Q: The target is the Protein Smg homolog from Pseudomonadota: MKQHMMDVLVYVFENYMTEQYNLKKSGHRQLIINGLQQIGFHPGLIEEALLWLQQVSRTSDDLIQQSASGLRYYSQKEQQILGYEGIEFIDYLMAQHILDNHSRELLIDGLLYLKADNIEVDDLQWLALIILFSQPDQEQAFVDLERLLFDPTEIREH

The starting design is a 64-residue minibinder: QSEEERIKIYKLGRKLFQPFVNGFDDEDDEEFIADLLGADDEETEELLEEFREMLRRIIKKLRQ

Modelled complex:
């Protein structure tokens, strides 16, 4: 069974956030980590995935750079990994103002780092949710993405 | 239910997630727990349950 760092992050969100654990008590983090090891995730993989998540969650207000507006050009490597479907989905989220330049680059770099192969649209959806949830001041974007997932045919005005 | 209320639910859930994300630094966990204990009321518990329900719906959708 091949394991990816992405699988660790998905498992954490599925089990940490939806379990009947009392989130007000300390120690739930170690309980989840122990559970990941008991499921069979390699400790090194767990450590790397959680380190990546921590780096994404760190926000430096001085790191939010204004990028020139316009289309993003994807490298040949990015095109091969994302595919036309992946690129179309990312561009769609940009058009809906769900992603901004910063979160888009986190998503692309994250997919390349956390999985690197066999990327599907579901992987983009999961990682976009994880990134937006982990970033400060992305509350509206997360709510908009959640709405889009339940009714992809409904387009929000403005 | 309202857009403003959904954002409140999200902010609470993100706050509870931060101690997990911060790794092994227990100082942030202690401050977060103290802050949460100061909000010990029924309204906060209802928001927490709504957050968990929101996540359960999202996860179910992504697993289809």
């Amino acid at each position: 069974m091949k394991q990816h760092m992405m699988d660790v992050l998905v498992y954490v969100f599925e089990n940490y956030m939806t379990e009947q654990y009392n989130l007000k008590k300390s120690g739930h983090r170690q309980l989840i980590i122990n559970g990941l090891q008991q499921i069979g995730f390699h400790p090194g993989l767990i450590e790397e995935a959680l380190l990546w998540l921590q780096q994404v969650s760190r926000t430096s207000d001085d790191l939010i750079q204004q990028s020139a507006s316009g289309l993003r050009y994807y490298s040949q490597k990015e095109q091969q990994i994302l595919g036309y479907e992946g690129i179309e989905f990312i561009d769609y989220l940009m058009a809906q103002h769900i992603l901004d330049n910063h979160s888009r680059e986190l998503l692309i770099d994250g997919l390349l780092y956390l999985k690197a192969d066999n990327i599907e649209v579901d992987d983009l959806q999961w990682l976009a949710l994880i990134i937006l949830f982990s970033q400060p001041d992305q509350e509206q974007a997360f709510v908009d993405l959640e709405r889009l997932l339940f009714d992809p045919t409904e387009i929000r005005e403005h | 239910q309202s857009e403003e209320e959904r954002i409140k639910i999200y902010k609470l859930g993100r706050k509870l997630f931060q101690p997990f994300v911060n790794g092994f630094d227990d100082e942030d966990d202690e401050e977060f727990i103290a802050d949460l204990l100061g909000a010990d009321d029924e309204e906060t518990e209802e928001l927490l349950e709504e957050f968990r329900e929101m996540l359960r719906r999202i996860i179910k959708k992504l697993r289809q």

Where do they meet?

A: The binder's first and third helices lie against a largely helical surface. There the target offers nonpolar F13, M17, L53, W126, F133, F142 and F150, bordered by loops and by acidic E14, E139 and E146. All structures and changes in binding here are computed, with none measured.

Q: Each round makes replacements in the running best binder. What does R to Y at position 57 do? The arginine rests against target F150.

A: Computed binding holds steady, so the arginine stays. Tyrosine keeps that contact and hydrogen-bonds to F150's backbone, with no net benefit.

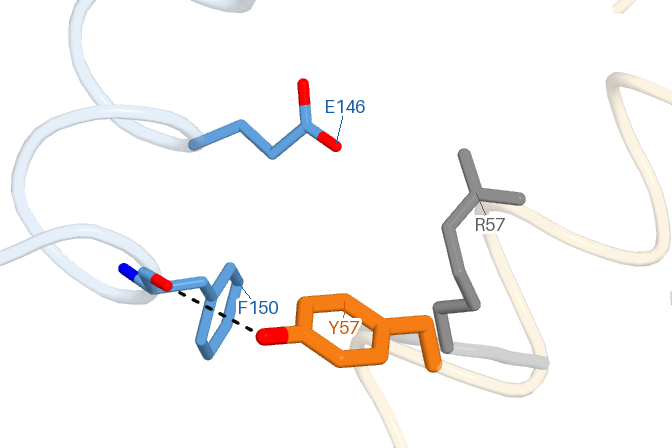
R to Y at position 57 near target E146 and F150, with the old side chain gray, the new one orange and target residues blue. Here and below, any dashes link polar atoms that lie close in one sampled model; the description keeps to bonds found in a majority of the models.

Q: And E to K at position 45, which has no lasting contact with the target?

A: The replacement is predicted to be harmless, but is not kept. Lysine finds no partner either, which probably explains why reversing the charge matters little.

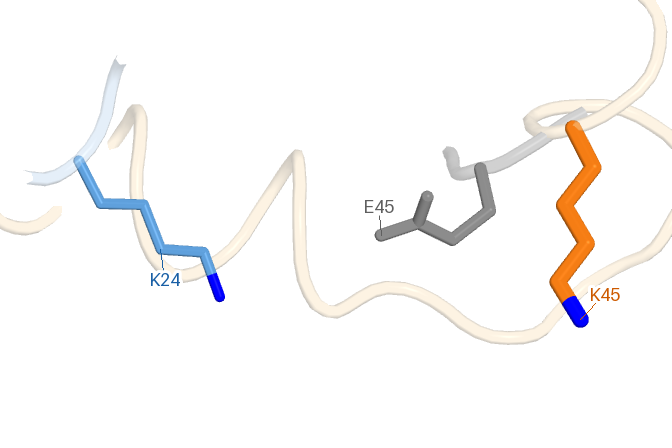
E to K at position 45, with target K24.

Q: What about Q to A at position 18, where glutamine grazes target S134?

A: Predicted affinity is about the same, and glutamine remains. Alanine loses that touch, which apparently contributes little.

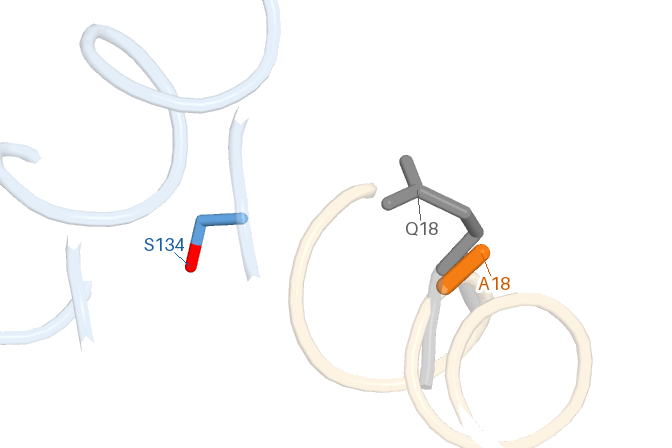
Q to A at position 18, with target S134.

Q: Valine in the first helix leans on target L53. What follows from V to W at position 21?

A: The modelled interaction barely changes, so valine stays. Tryptophan reaches target M17, L53, S57 and F133, but binder F17 loses target F13 and L53, so gains and losses may cancel.

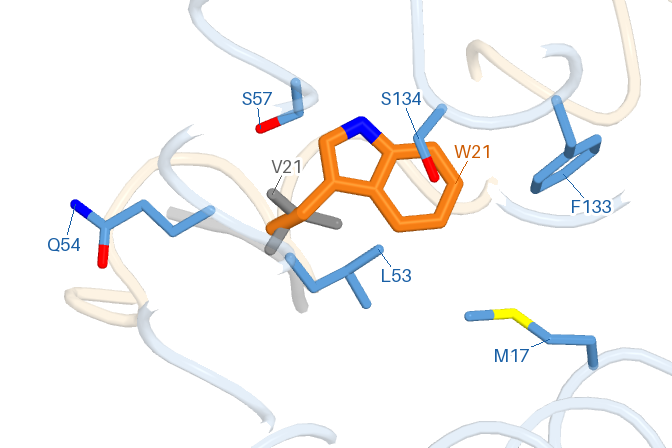
V to W at position 21, with target M17, L53, S57 and F133.

Q: And V to F at position 21, from that same contact with L53?

A: Computed binding is again level, and valine is retained. The ring meets target F13, L53, F133 and S134, while binder F17 loses the first three. The rings seem to compete for one surface.

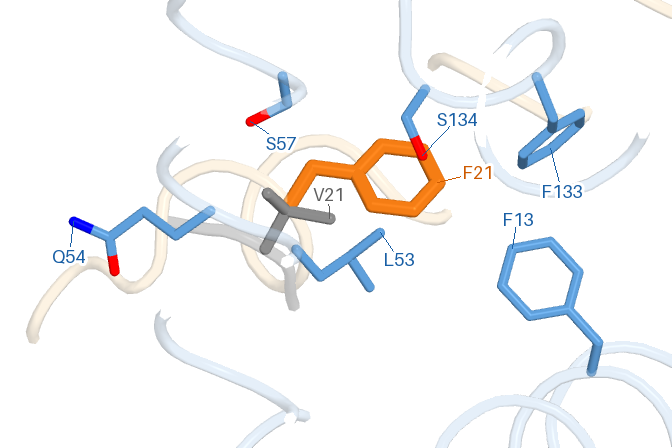
V to F at position 21, with target F13, L53, F133 and S134.

Q: What of I to S at position 59? This third-helix isoleucine touches target E14 and W126.

A: Predicted affinity rises, making this the running best. Serine keeps both contacts and hydrogen-bonds to E14, while binder I58 now reaches target W126. A small hydroxyl probably suits the neighbouring carboxylate better than a hydrocarbon does.

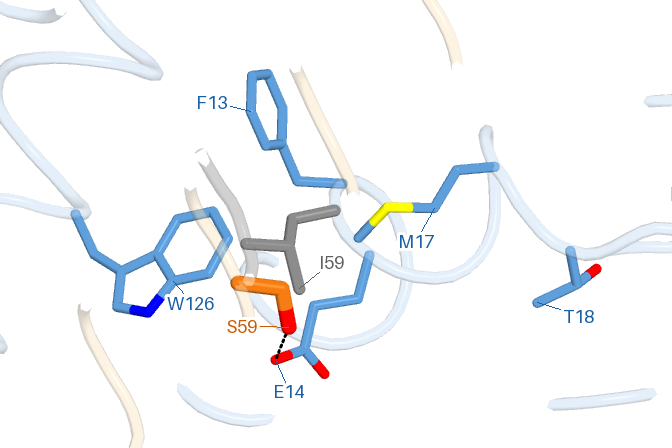
I to S at position 59, with target E14 and W126.

Q: Next come Y to W at position 10 and I to A at position 58. The tyrosine hydrogen-bonds to target L132's backbone and lies against F133, Q138, E139 and F142. The isoleucine touches target W126, E146 and F150.

A: Computed binding goes down, and both are discarded. Tryptophan loses the hydrogen bond and keeps only F133 and F142, while alanine keeps only F150. Either loss could be responsible.

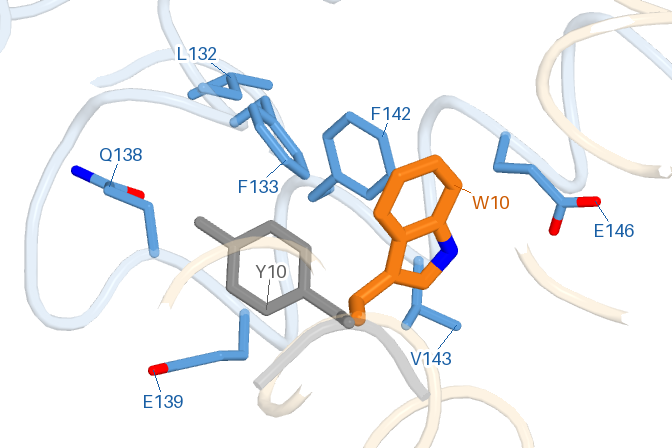
Y to W at position 10, with target L132, F133, E139 and F142.

Q: How does P to Y at position 19 fare? The proline only brushes target H28.

A: The modelled interaction gets stronger, and tyrosine joins the running best. It lies along target Q20, Y21 and N22, hydrogen-bonding to N22. The binder also shifts, and its Y10 gains backbone hydrogen bonds to target Q135 and Q138. The benefit may come from both the new loop contacts and the repositioning.

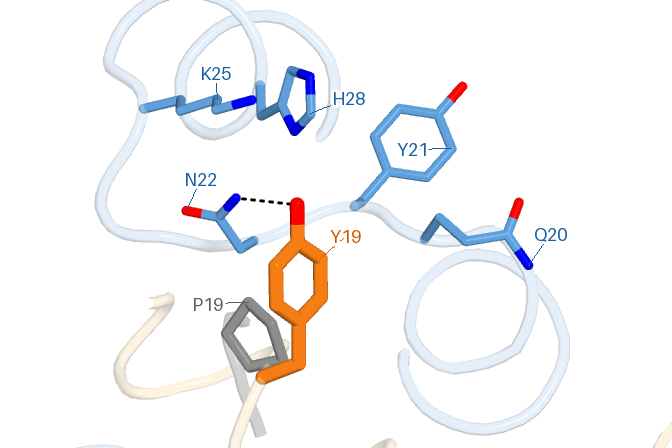
P to Y at position 19, with target Q20, Y21, N22 and H28.

Q: In this pose, binder V21 touches target L53 and Q54. What does V to F at position 21 do now?

A: This time it is predicted to be harmful, so valine stays. Phenylalanine keeps both contacts and adds target F13, L23 and S57, which does not explain the decline. A replacement tolerated in one pose need not suit another.

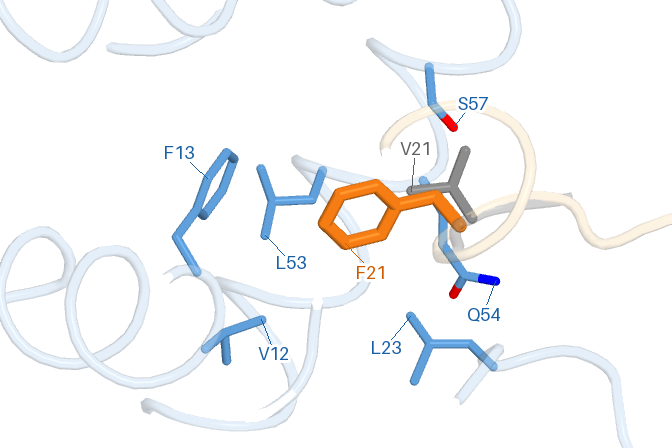
V to F at position 21, with target F13, L23, L53, Q54 and S57.

Q: Consider Y to R at position 10 with V to L at position 21. The tyrosine bonds to the target backbone at L132, Q135 and Q138, and the valine touches target L53 and Q54.

A: Predicted affinity falls sharply, and neither is kept. Arginine forms a salt bridge with target E146 but loses those backbone bonds, and binder R6 loses its own bridge to E146. Leucine touches target L53 and S57. The lost tyrosine network is a plausible cause, though the pairing leaves that unproven.

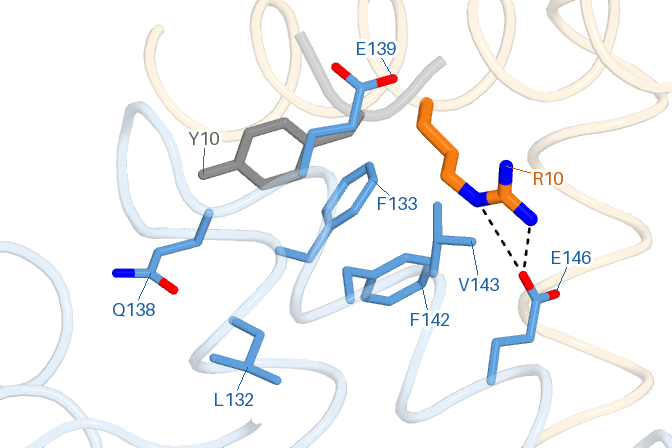
Y to R at position 10, with target L132, Q138, F142 and E146.

Q: What about G to A at position 23, a binder loop residue that skims target N22 and K24?

A: The modelled interaction gets weaker, so glycine stays. Alanine only grazes target R29, and binder Y19 loses its contact with target Y21 and its bond to N22. Glycine may permit a backbone shape that holds those contacts in place.

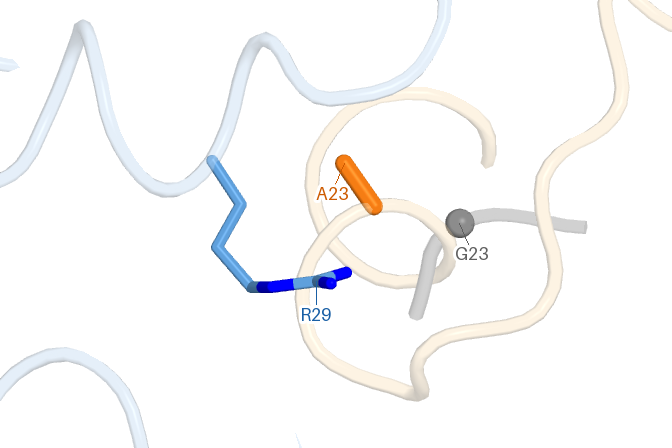
G to A at position 23, with target R29 and the old binder laid onto the new pose.

Q: And I to V at position 58, which now nestles among target W126, L129, L149 and F150?

A: It is predicted to be harmless, though isoleucine is retained. Valine loses only L149, so a slightly shorter branched side chain seems sufficient.

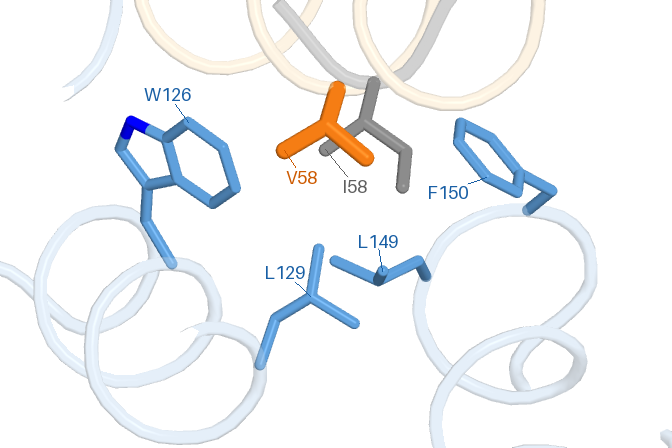
I to V at position 58, with target W126, L129, L149 and F150.

Q: What happens with F to L at position 17? The ring sits among target F13, M17, L53, S57, F133 and S134.

A: Computed binding goes down, and phenylalanine stays. Leucine no longer reaches L53 or S57, suggesting that it underfills this largely nonpolar pocket.

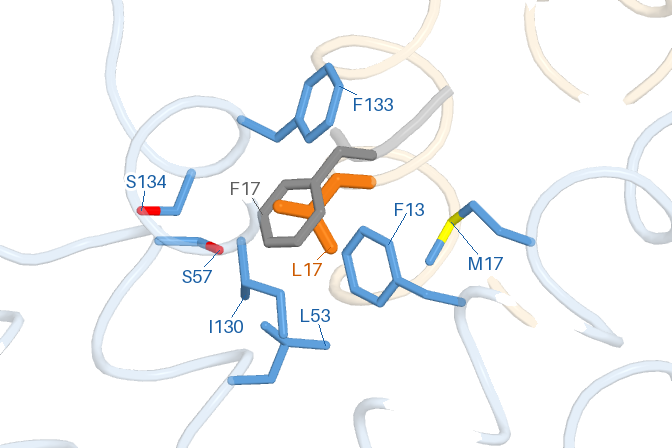
F to L at position 17, with target F13, M17, L53, S57 and F133.

Q: And F to I at position 20? This residue touches target V12, Y16, M17, Y21, L23 and I32, and shares a backbone hydrogen bond with L23.

A: Predicted affinity falls, so the replacement is dropped. Isoleucine keeps only Y21 and I32, the binder shifts, and its Y10 loses the bonds to target Q135 and Q138. The broad ring probably helps set the whole pose.

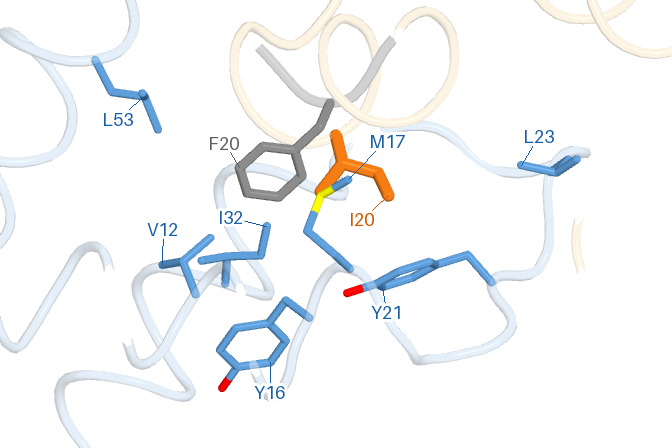
F to I at position 20, with target V12, Y16, Y21, L23 and I32.

Q: What of N to Q at position 22, where asparagine hydrogen-bonds to target S57?

A: The modelled interaction is essentially unchanged, and asparagine stays. Glutamine gives up the bond and just brushes target K24, so that bond appears dispensable.

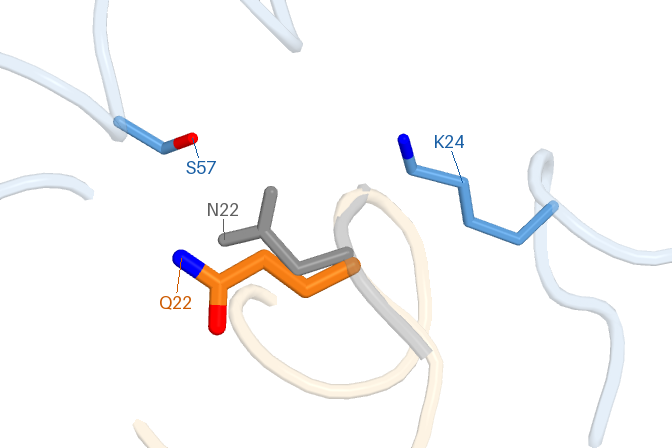
N to Q at position 22, with target K24 and S57.

Q: Now take E to L at position 3 with Y to H at position 10. The glutamate touches target V143, and the tyrosine bonds to the backbone of target L132, Q135 and Q138.

A: Together they are predicted to be harmful, and both are set aside. Leucine touches target Q140 and V143. Histidine sits against target F133, E139 and F142 without the backbone bonds, perhaps because it is too short, though its share of the decline is uncertain.

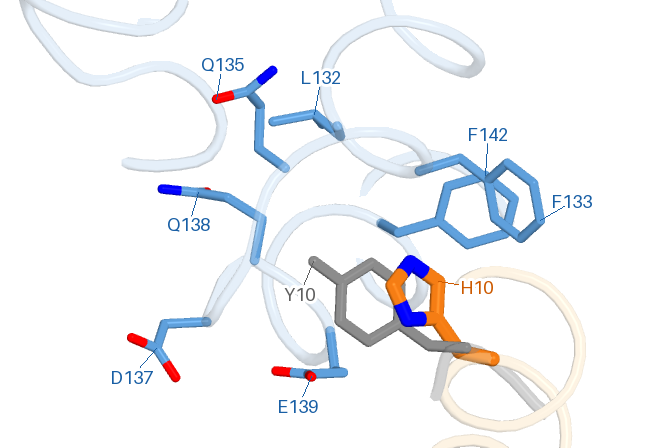
Y to H at position 10, with target L132, F133, Q135, Q138 and F142.

Q: How about R to H at position 14 with L to R at position 37? The arginine bonds to the backbone of target F133, S134 and Q135 and rests on P136. The second-helix leucine has no stable target contact.

A: Computed binding goes up, and both enter the running best. Histidine keeps those contacts except the S134 bond, and the new arginine grazes target Q20. Binder F17 gains target V56, and binder I33 gains target Q20. The contacts offer no clear explanation, and neither replacement can be credited alone.

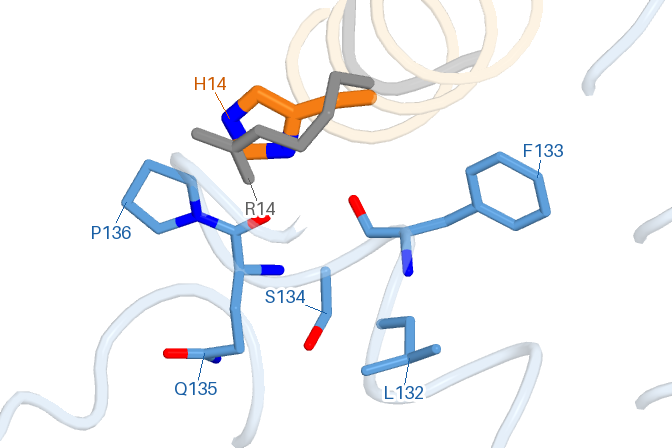
R to H at position 14, with target F133, S134, Q135 and P136.

Q: What about L to A at position 16 with F to V at position 17? The leucine lightly touches target M17, and the ring contacts target F13, M17, L53, V56, F133 and S134.

A: The modelled interaction weakens, so neither is adopted. Alanine settles against M17, while valine misses L53 and V56. That resembles the earlier result with leucine at 17, although alanine may also contribute.

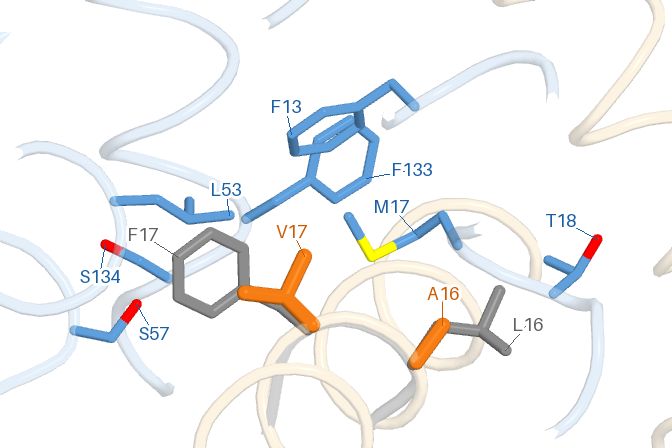
F to V at position 17 and L to A at position 16, with target F13, M17, L53 and F133.

Q: And Y to W at position 10 by itself? The tyrosine now bonds to the backbone of target L132, Q135, D137 and Q138.

A: Predicted affinity falls, and tyrosine stays. Tryptophan lies against target F133, E139 and F142 but makes none of those bonds. As with arginine and histidine here, the likely problem is the missing hydroxyl at the right reach.

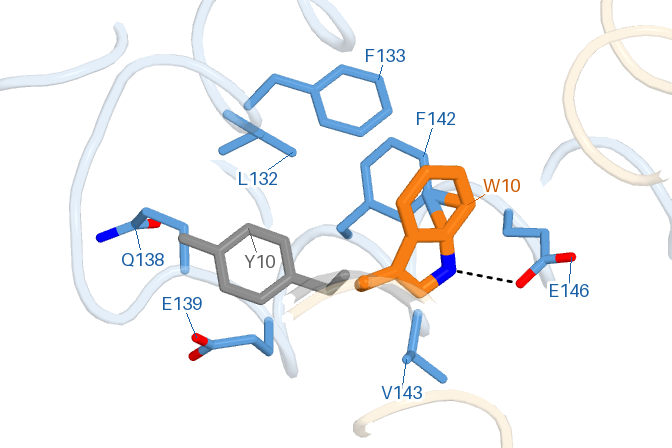
Y to W at position 10, with target L132, F133, Q138, E139 and F142.

Q: Which design is best overall?

A: The one carrying I to S at position 59, P to Y at position 19, R to H at position 14 and L to R at position 37. Its predicted binding is far stronger than the starting design's, and its interface is modelled with confidence: QSEEERIKIYKLGHKLFQYFVNGFDDEDDEEFIADLRGADDEETEELLEEFREMLRRISKKLRQ

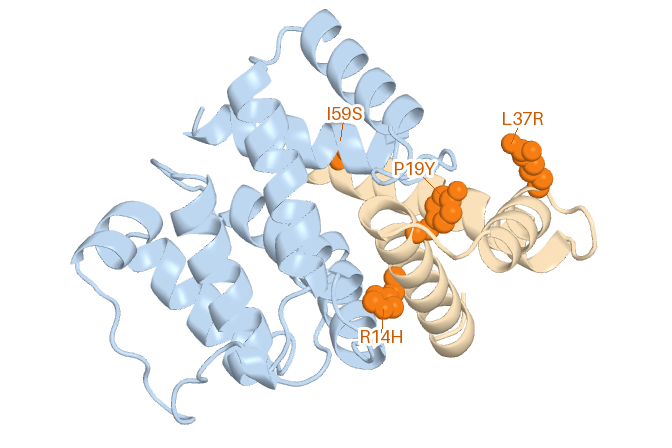
The final complex, with the target pale blue, the binder pale orange and side chains that differ from the start as orange spheres.

Q: What does this target want from a binder?

A: The predictions favor an aromatic first helix. Tyrosine at 10 bonds to the target backbone around L132 to Q138, phenylalanine at 17 fills the pocket by target F13, L53 and F133, and phenylalanine at 20 spans target V12, Y16 and L23. Tyrosine at 19 adds a grip on the target's Q20 to N22 loop.

On the third helix, they favor a branched nonpolar residue at 58, against target W126 and F150, and serine at 59, beside target E14. Histidine at 14 and arginine at 37 are supported only as a pair.

They argue against replacing the tyrosine at 10 or the glycine at 23, shrinking the rings at 17 and 20, or putting phenylalanine at 21 once tyrosine occupies 19. The replacements tried at binder positions 18, 22, 45 and 57 make little predicted difference.